# Side-chain changes in a minibinder against a NifU N-terminal domain-containing protein

The target was the NIF system FeS cluster assembly NifU N-terminal domain-containing protein from unclassified Candidatus Altiarchaeales.

Target sequence: MRDMDKLDKFARDLQEAILKDEKKKYSEKVVQLWLNPENVRRMTDPDGAALMKGVCGDTVEIYLSIRNNKIYDASFFTDGCGPTVACGSLVTELVKGKSIEDALKLSPASIIDALDGLPEENIHCAILAINTLHKAIADYLLKNF

Starting binder: NKELRDAVRDFLIDNGFSEKRATRLMAHPRALRLLAELYIALVNGEDIDEAFEKQEEKLEAEQ

The predicted pose of the binder on its target:
Amino acid sequence: MRDMDKLDKFARDLQEAILKDEKKKYSEKVVQLWLNPENVRRMTDPDGAALMKGVCGDTVEIYLSIRNNKIYDASFFTDGCGPTVACGSLVTELVKGKSIEDALKLSPASIIDALDGLPEENIHCAILAINTLHKAIADYLLKNF
Amino acid sequence: NKELRDAVRDFLIDNGFSEKRATRLMAHPRALRLLAELYIALVNGEDIDEAFEKQEEKLEAEQ
């Protein structure tokens, strides 16, 4: 198909509409992390990984590279909504450079605070992201002990 | 529908979108619906220019 310029224009128009729609519902931090997420990729040969399906049907995948009890790389993938994208991006950024012990201290409440809040209907997105992180860490620990 | 959602993602990737850009767009329900409708129109052989024009008009009307 030779219409990449048309598709690109339509995608840009969609992005502008998303920005208008979601500024009413969400904090600026949520919108920014949704529109420019970090760490969206599936990692090859991770030291720990997990996939979880949330109550809304969203799935979150988290991948960790761990050396000397420290997370030096983290990534995620999701087919979920904007708040889930924002949570995945934030969680994977926050754990980089942390020890396993410090990463386990991240909670849904700490993520929601860092996002300047989430609507009640989206709190499950933070829970899903944190549970997936903890499961990815557990995967690493089970493989190495 | 997971199968349609996966097909829309593949369509975007095949047309040069990064995983980041596809994830960003598909995470919005209205954007996903409009993209899915566009994909179906193109797969069904509708005129390319008309298919894009129709979806742009729908986007404008919904704002």
């Amino acid at each position: 198909m030779r219409d990449m310029d048309k598709l690109d224009k339509f995608a840009r128009d969609l992005q502008e509409a998303i920005l208008k729609d979601e500024k009413k519902k969400y904090s600026e931090k949520v919108v920014q992390l949704w529109l420019n997420p970090e760490n969206v990729r599936r990692m090859t040969d991770p030291d720990g990984a997990a996939l979880m399906k949330g109550v809304c049907g969203d799935t979150v995948e988290i991948y960790l590279s761990i050396r000397n009890n420290k997370i030096y790389d983290a990534s995620f993938f999701t087919d979920g909504c904007g708040p889930t994208v924002a949570c995945g991006s934030l969680v994977t950024e926050l754990v980089k450079g942390k020890s396993i012990e410090d990463a386990l201290k991240l909670s849904p409440a700490s993520i929601i605070d860092a996002l300047d809040g989430l609507p009640e209907e989206n709190i499950h997105c933070a829970i899903l992201a944190i549970n997936t992180l903890h499961k990815a860490i557990a995967d690493y620990l089970l493989k190495n002990f | 529908n997971k199968e349609l959602r996966d097909a829309v993602r593949d369509f975007l990737i095949d047309n040069g979108f990064s995983e980041k850009r596809a994830t960003r767009l598909m995470a919005h329900p209205r954007a996903l619906r409009l993209l899915a409708e566009l994909y179906i129109a193109l797969v069904n052989g509708e005129d390319i220019d008309e298919a894009f024009e129709k979806q742009e008009e729908k986007l404008e009307a919904e704002q």

All structures and outcomes below were predicted from a structural model, and none was verified by measurement.

## Trial 1: R9L+D49T+F52L

Predicted binding was reduced by R9L+D49T+F52L relative to the starting design, the first incumbent. Binder L9 still lay against target F77, and L52 against target K6, L7 and F10. Binder position 49, however, exchanged its salt bridge to target K6 for a neutral hydrogen bond, one possible cost.

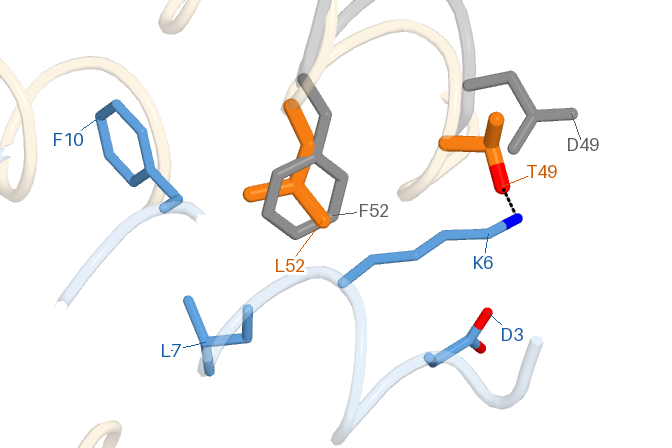
Binder F52L and D49T near target D3, K6, L7 and F10, with old side chains gray, new ones orange and target residues blue. In every panel, a dashed line is a polar contact in that particular model; the text counts only contacts that most of the models share.

## Trial 2: K20E+E56M+L59F

With K20E+E56M+L59F, predicted affinity fell sharply, and the variant could not be placed reliably. In the incumbent, binder K20 hydrogen-bonded to target N36 and the P37 backbone, while E56 paired with target K9. Reversing one charge and removing the other may have undermined both ends of the interface.

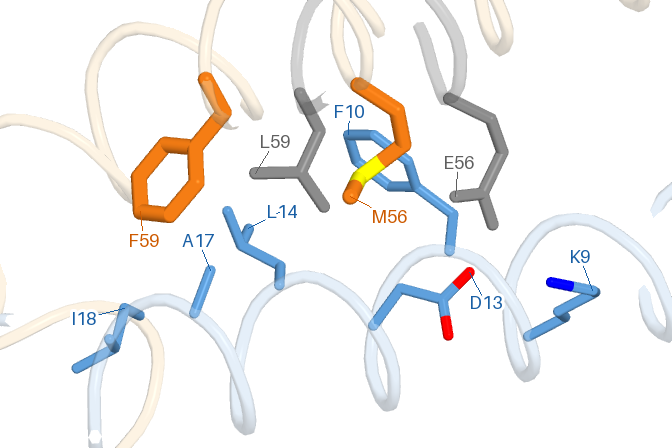
Binder E56M and L59F near target K9, F10, D13 and L14.

## Trial 3: N15Q+Q55N

The N15Q+Q55N variant was far inferior by the score, and its binding geometry was uncertain. Binder N15 had rested on target L7, and Q55 on target F10. Each change kept the amide and altered its reach by one carbon, so these contacts hardly explained so large an effect.

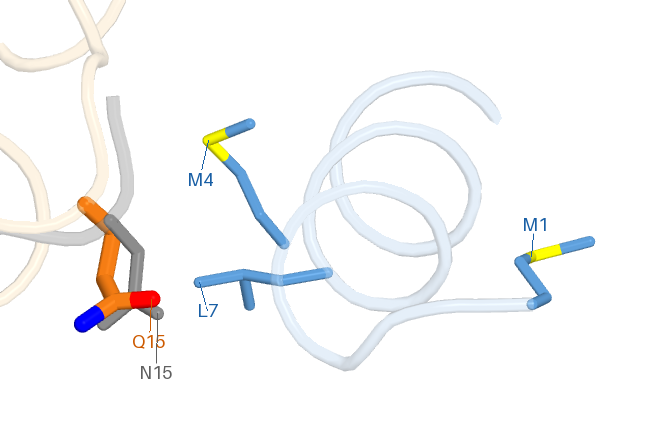
Binder N15Q near target M1, M4 and L7.

## Trial 4: L25A+F52H

L25A+F52H was expected to hurt greatly, with no dependable complex emerging. Binder L25 had covered target A11 and Q15, and F52 had met target K6, L7 and F10. Trimming the leucine while making the ring more polar plausibly weakened hydrophobic packing along this target helix.

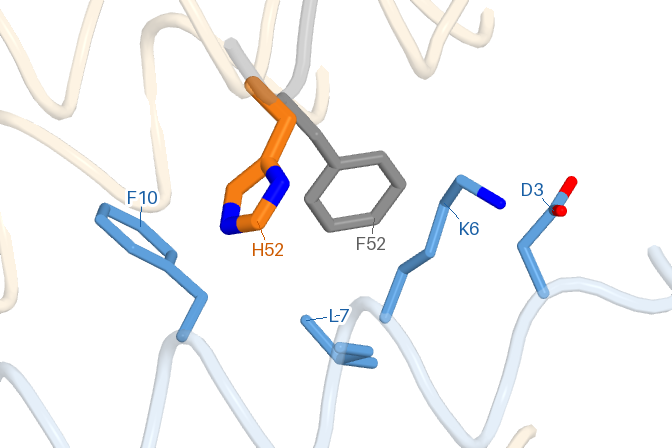
Binder F52H near target D3, K6, L7 and F10, with the variant laid onto the earlier design's pose.

## Trial 5: F11V+L35F

The binder carrying F11V+L35F was predicted to bind far more weakly, in no well-defined orientation. Its F11 had touched target L7, and its L35 target F10 and L14. Both sites stayed hydrophobic, suggesting a problem of shape: valine may have fallen short, or phenylalanine crowded its neighbors.

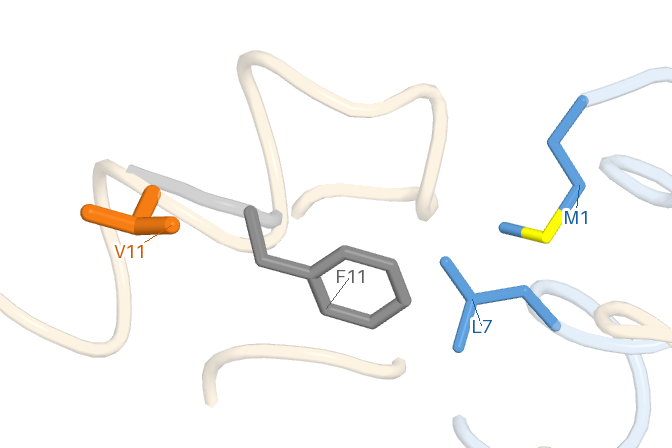
Binder F11V near target M1 and L7, with the variant superimposed on the earlier design's pose.

## Trial 6: R21Q+A27Y

Predicted affinity fell with R21Q+A27Y, and the modelled arrangement was unreliable. Binder R21 had formed a salt bridge with target D8. Binder A27 had nestled against target W34 and C81, close enough for a backbone hydrogen bond to G82, which probably left little room for tyrosine. The starting design remained the incumbent.

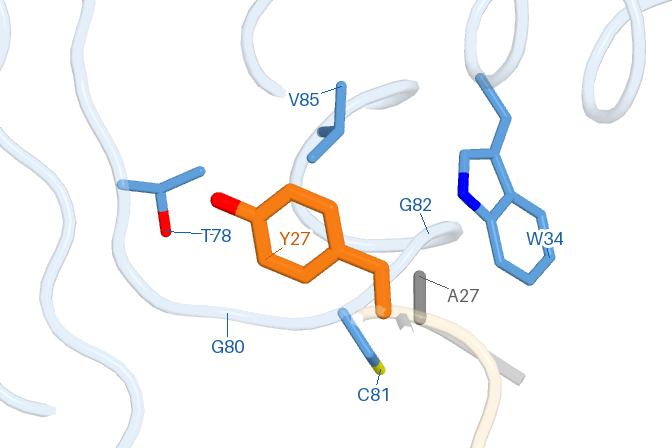
Binder A27Y near target W34, C81, G82 and V85.

## Trial 7: R21Q+R24A

R21Q+R24A greatly improved predicted binding, and the variant became the incumbent. Binder Q21 lost the salt bridge to target D8. A24 gave up the arginine's hydrogen bonds to target Q15 and L35, but kept its backbone bond to W34 and its packing against W34 and L35. A small side chain may have let the helix settle better, as binder K20 now reached target V40 and L25 shifted from target A11 to L14. Evidently R21Q could be accommodated, which pointed toward tyrosine as the difficulty in trial 6.

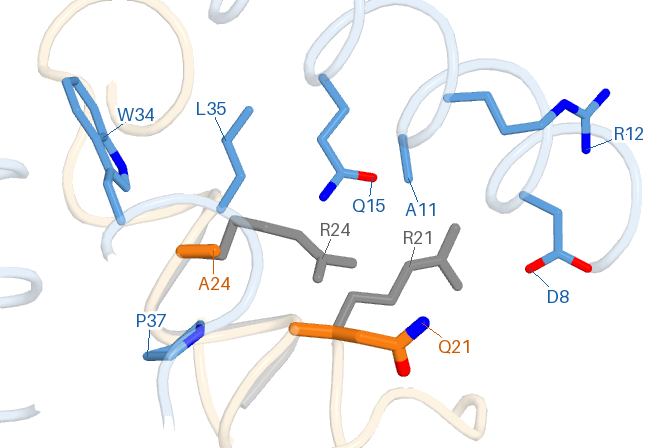
Binder R24A and R21Q near target D8, Q15, W34 and L35.

## Trial 8: R5Q+L59R

After R5Q+L59R, predicted affinity dropped steeply. Binder Q5 only grazed target D79, whose salt bridge passed from R5 to binder K2. R59 retained target D13 and L14 but lost F10, and nearby binder E56 lost its pairing with target K9. A charged side chain may have suited this largely hydrophobic patch poorly.

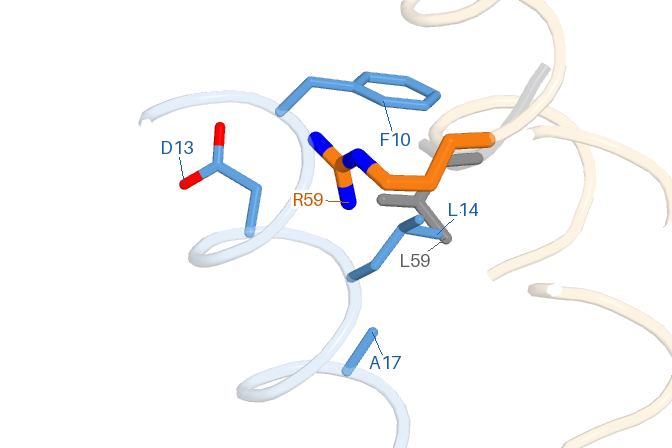
Binder L59R near target F10, D13, L14 and A17.

## Trial 9: R5K+F52T

The R5K+F52T variant was predicted to bind more tightly and replaced the incumbent. Binder K5 hydrogen-bonded to the target D79 backbone in place of the former salt bridge. T52 touched target K6 and F10, where phenylalanine had touched K6 and L7. Binder E53 took over from D49 in pairing with target K6, and binder N15 gained a backbone hydrogen bond to target R2. Removing the ring may have permitted this rearrangement, although neither change was tested alone.

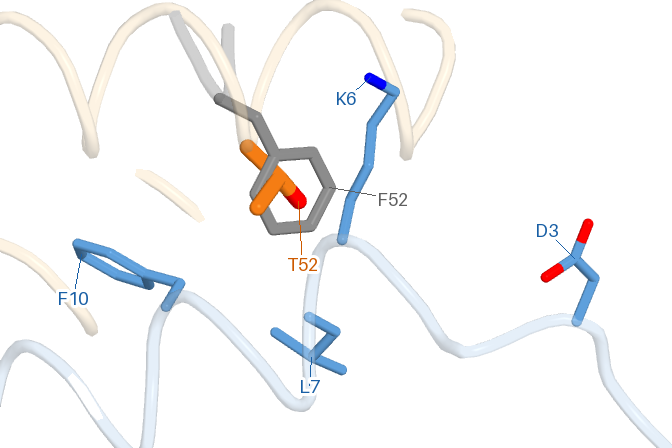
Binder F52T near target D3, K6, L7 and F10.

## Trial 10: H28S+L59F

H28S+L59F left predicted binding essentially unchanged, and the incumbent was retained. Binder S28 kept target I18 but lost the histidine's contacts with target W34 and E22, including a hydrogen bond to the latter. F59 extended to target A17, while binder L38 left target F10. Gains and losses may have cancelled.

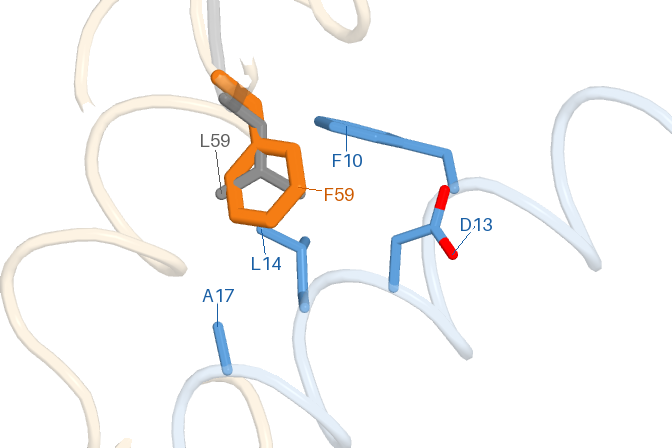
Binder L59F near target F10, D13, L14 and A17.

## Trial 11: A22T+R30K

By the score, A22T+R30K was inferior. Binder position 22 made no lasting target contact with either side chain, and K30 preserved the salt bridge to target D21. Any cost seemed indirect: hydrogen bonds from binder N15 to target R2 and from binder K20 to target N36 disappeared, although K20 gained a salt bridge to target E38.

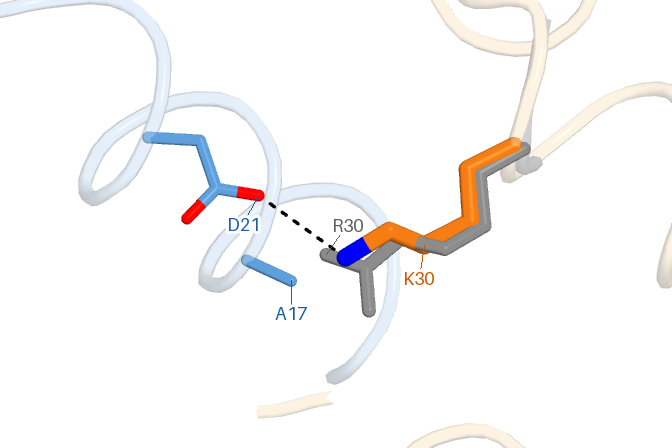
Binder R30K near target A17 and D21.

## Trial 12: A24N+E56Y

A large fall in predicted affinity followed A24N+E56Y. Binder N24 added hydrogen bonds to target Q15 and the L35 backbone, as arginine once had. Y56 hydrogen-bonded to target D13, relieving a close approach of like charges, but surrendered the salt bridge to target K9. Binder E53 also lost its pairing with target K6. The new bonds apparently could not offset these losses.

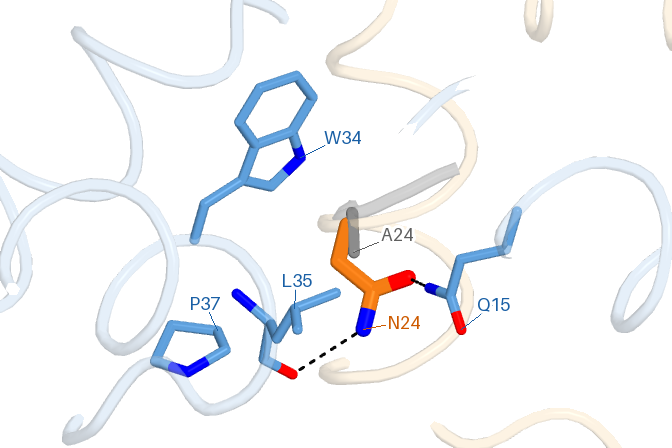
Binder A24N near target Q15, W34, L35 and P37.

## Trial 13: R30K+K54R+L59F

R30K+K54R+L59F was expected to hurt. Binder position 54 stayed clear of the target, and F59 again reached target A17 while binder L38 lost target F10. This time binder K30 did not hold target D21, and that missing salt bridge may have contributed.

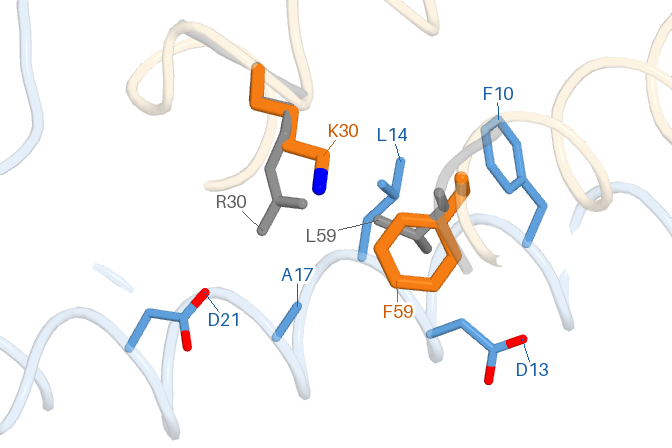
Binder L59F and R30K near target F10, L14, A17 and D21.

## Trial 14: A24E+A27S

Predicted binding was strongly reduced by A24E+A27S. Binder S27 kept the alanine's contacts and added a hydrogen bond to target W34. E24, however, lost both the packing and the backbone bond to W34, lying instead against target Q15 and L35. A carboxylate there may have pushed the helix out of its close fit.

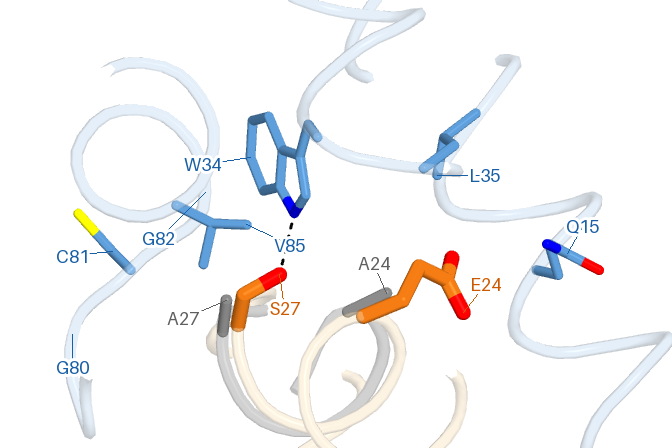
Binder A27S and A24E near target Q15, W34, L35 and C81.

## Trial 15: A22T+H28S+R30K

Predicted affinity rose with A22T+H28S+R30K, which became the incumbent. Binder T22 remained away from the target, K30 paired with target D21, and S28 retained only target I18. The variant differed from that of trial 11 solely by H28S, so serine accounted for the advantage in this background. Its lost contacts did not explain why, though the bonds missing in trial 11 were intact here.

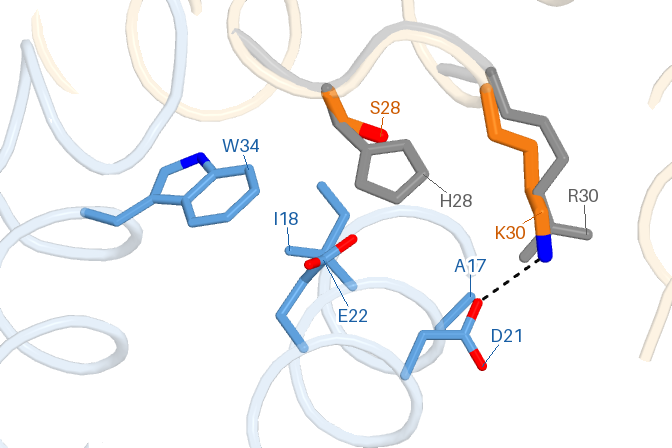
Binder H28S and R30K near target I18, D21, E22 and W34.

## Trial 16: A24R+T52F

Restoring two starting residues through A24R+T52F gave a variant predicted to bind more weakly. Binder R24 regained its hydrogen bonds to target Q15 and L35, but binder L25 lost Q15. F52 moved from target F10 to L7, and binder E53 lost its salt bridge to target K6. The bulkier side chains appeared to displace their neighbors' interactions.

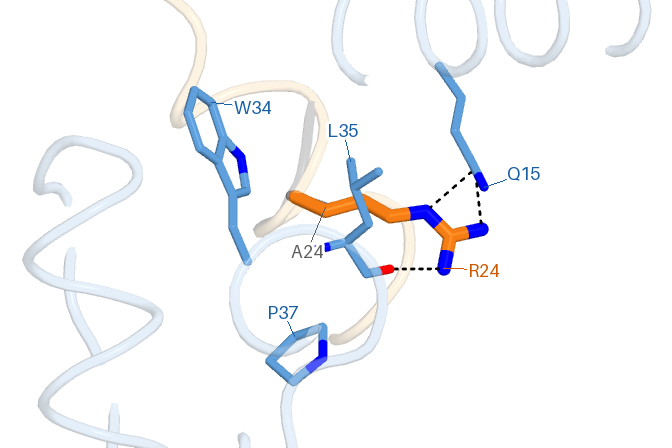
Binder A24R near target Q15, W34, L35 and P37.

## Final design and target preferences

The best design came from trial 15 and carried R5K+R21Q+A22T+R24A+H28S+R30K+F52T. It had a confidently modelled interface and was far superior to the start by the score.

Final binder: NKELKDAVRDFLIDNGFSEKQTTALMASPKALRLLAELYIALVNGEDIDEATEKQEEKLEAEQ

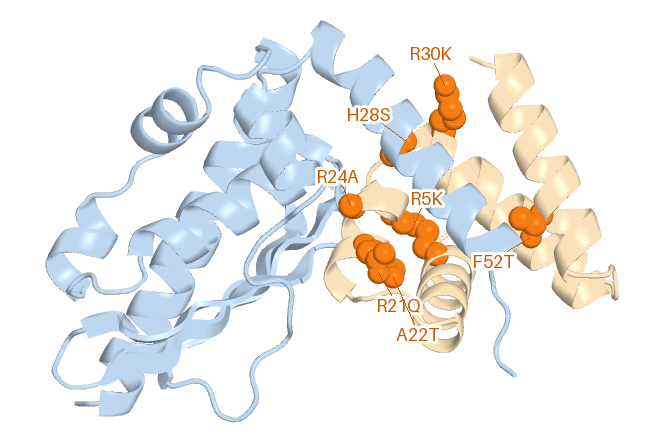
The final complex, with the target pale blue, the binder pale orange and side chains differing from the start as orange spheres.

The predictions favored a close fit around target W34, L35, C81 and G82, with alanines at binder positions 24 and 27 making backbone hydrogen bonds and a small serine at 28. Along the target helix bearing L7, F10 and L14, they favored retaining binder F17, L25, L35, L38 and L59 for hydrophobic packing, with threonine at 52. Around this core, the preferred design paired binder E53, E56 and K30 with target K6, K9 and D21, respectively, and used binder K5, N15 and K20 for hydrogen bonds to target D79, R2 and N36.

The predictions argued against larger side chains at binder positions 24 and 27, arginine at 59, and loss of the charges at 20 and 56. Extra hydrogen bonds alone did not ensure better predicted binding. Because changes were always made in combination, most of these single-position preferences remained inferences.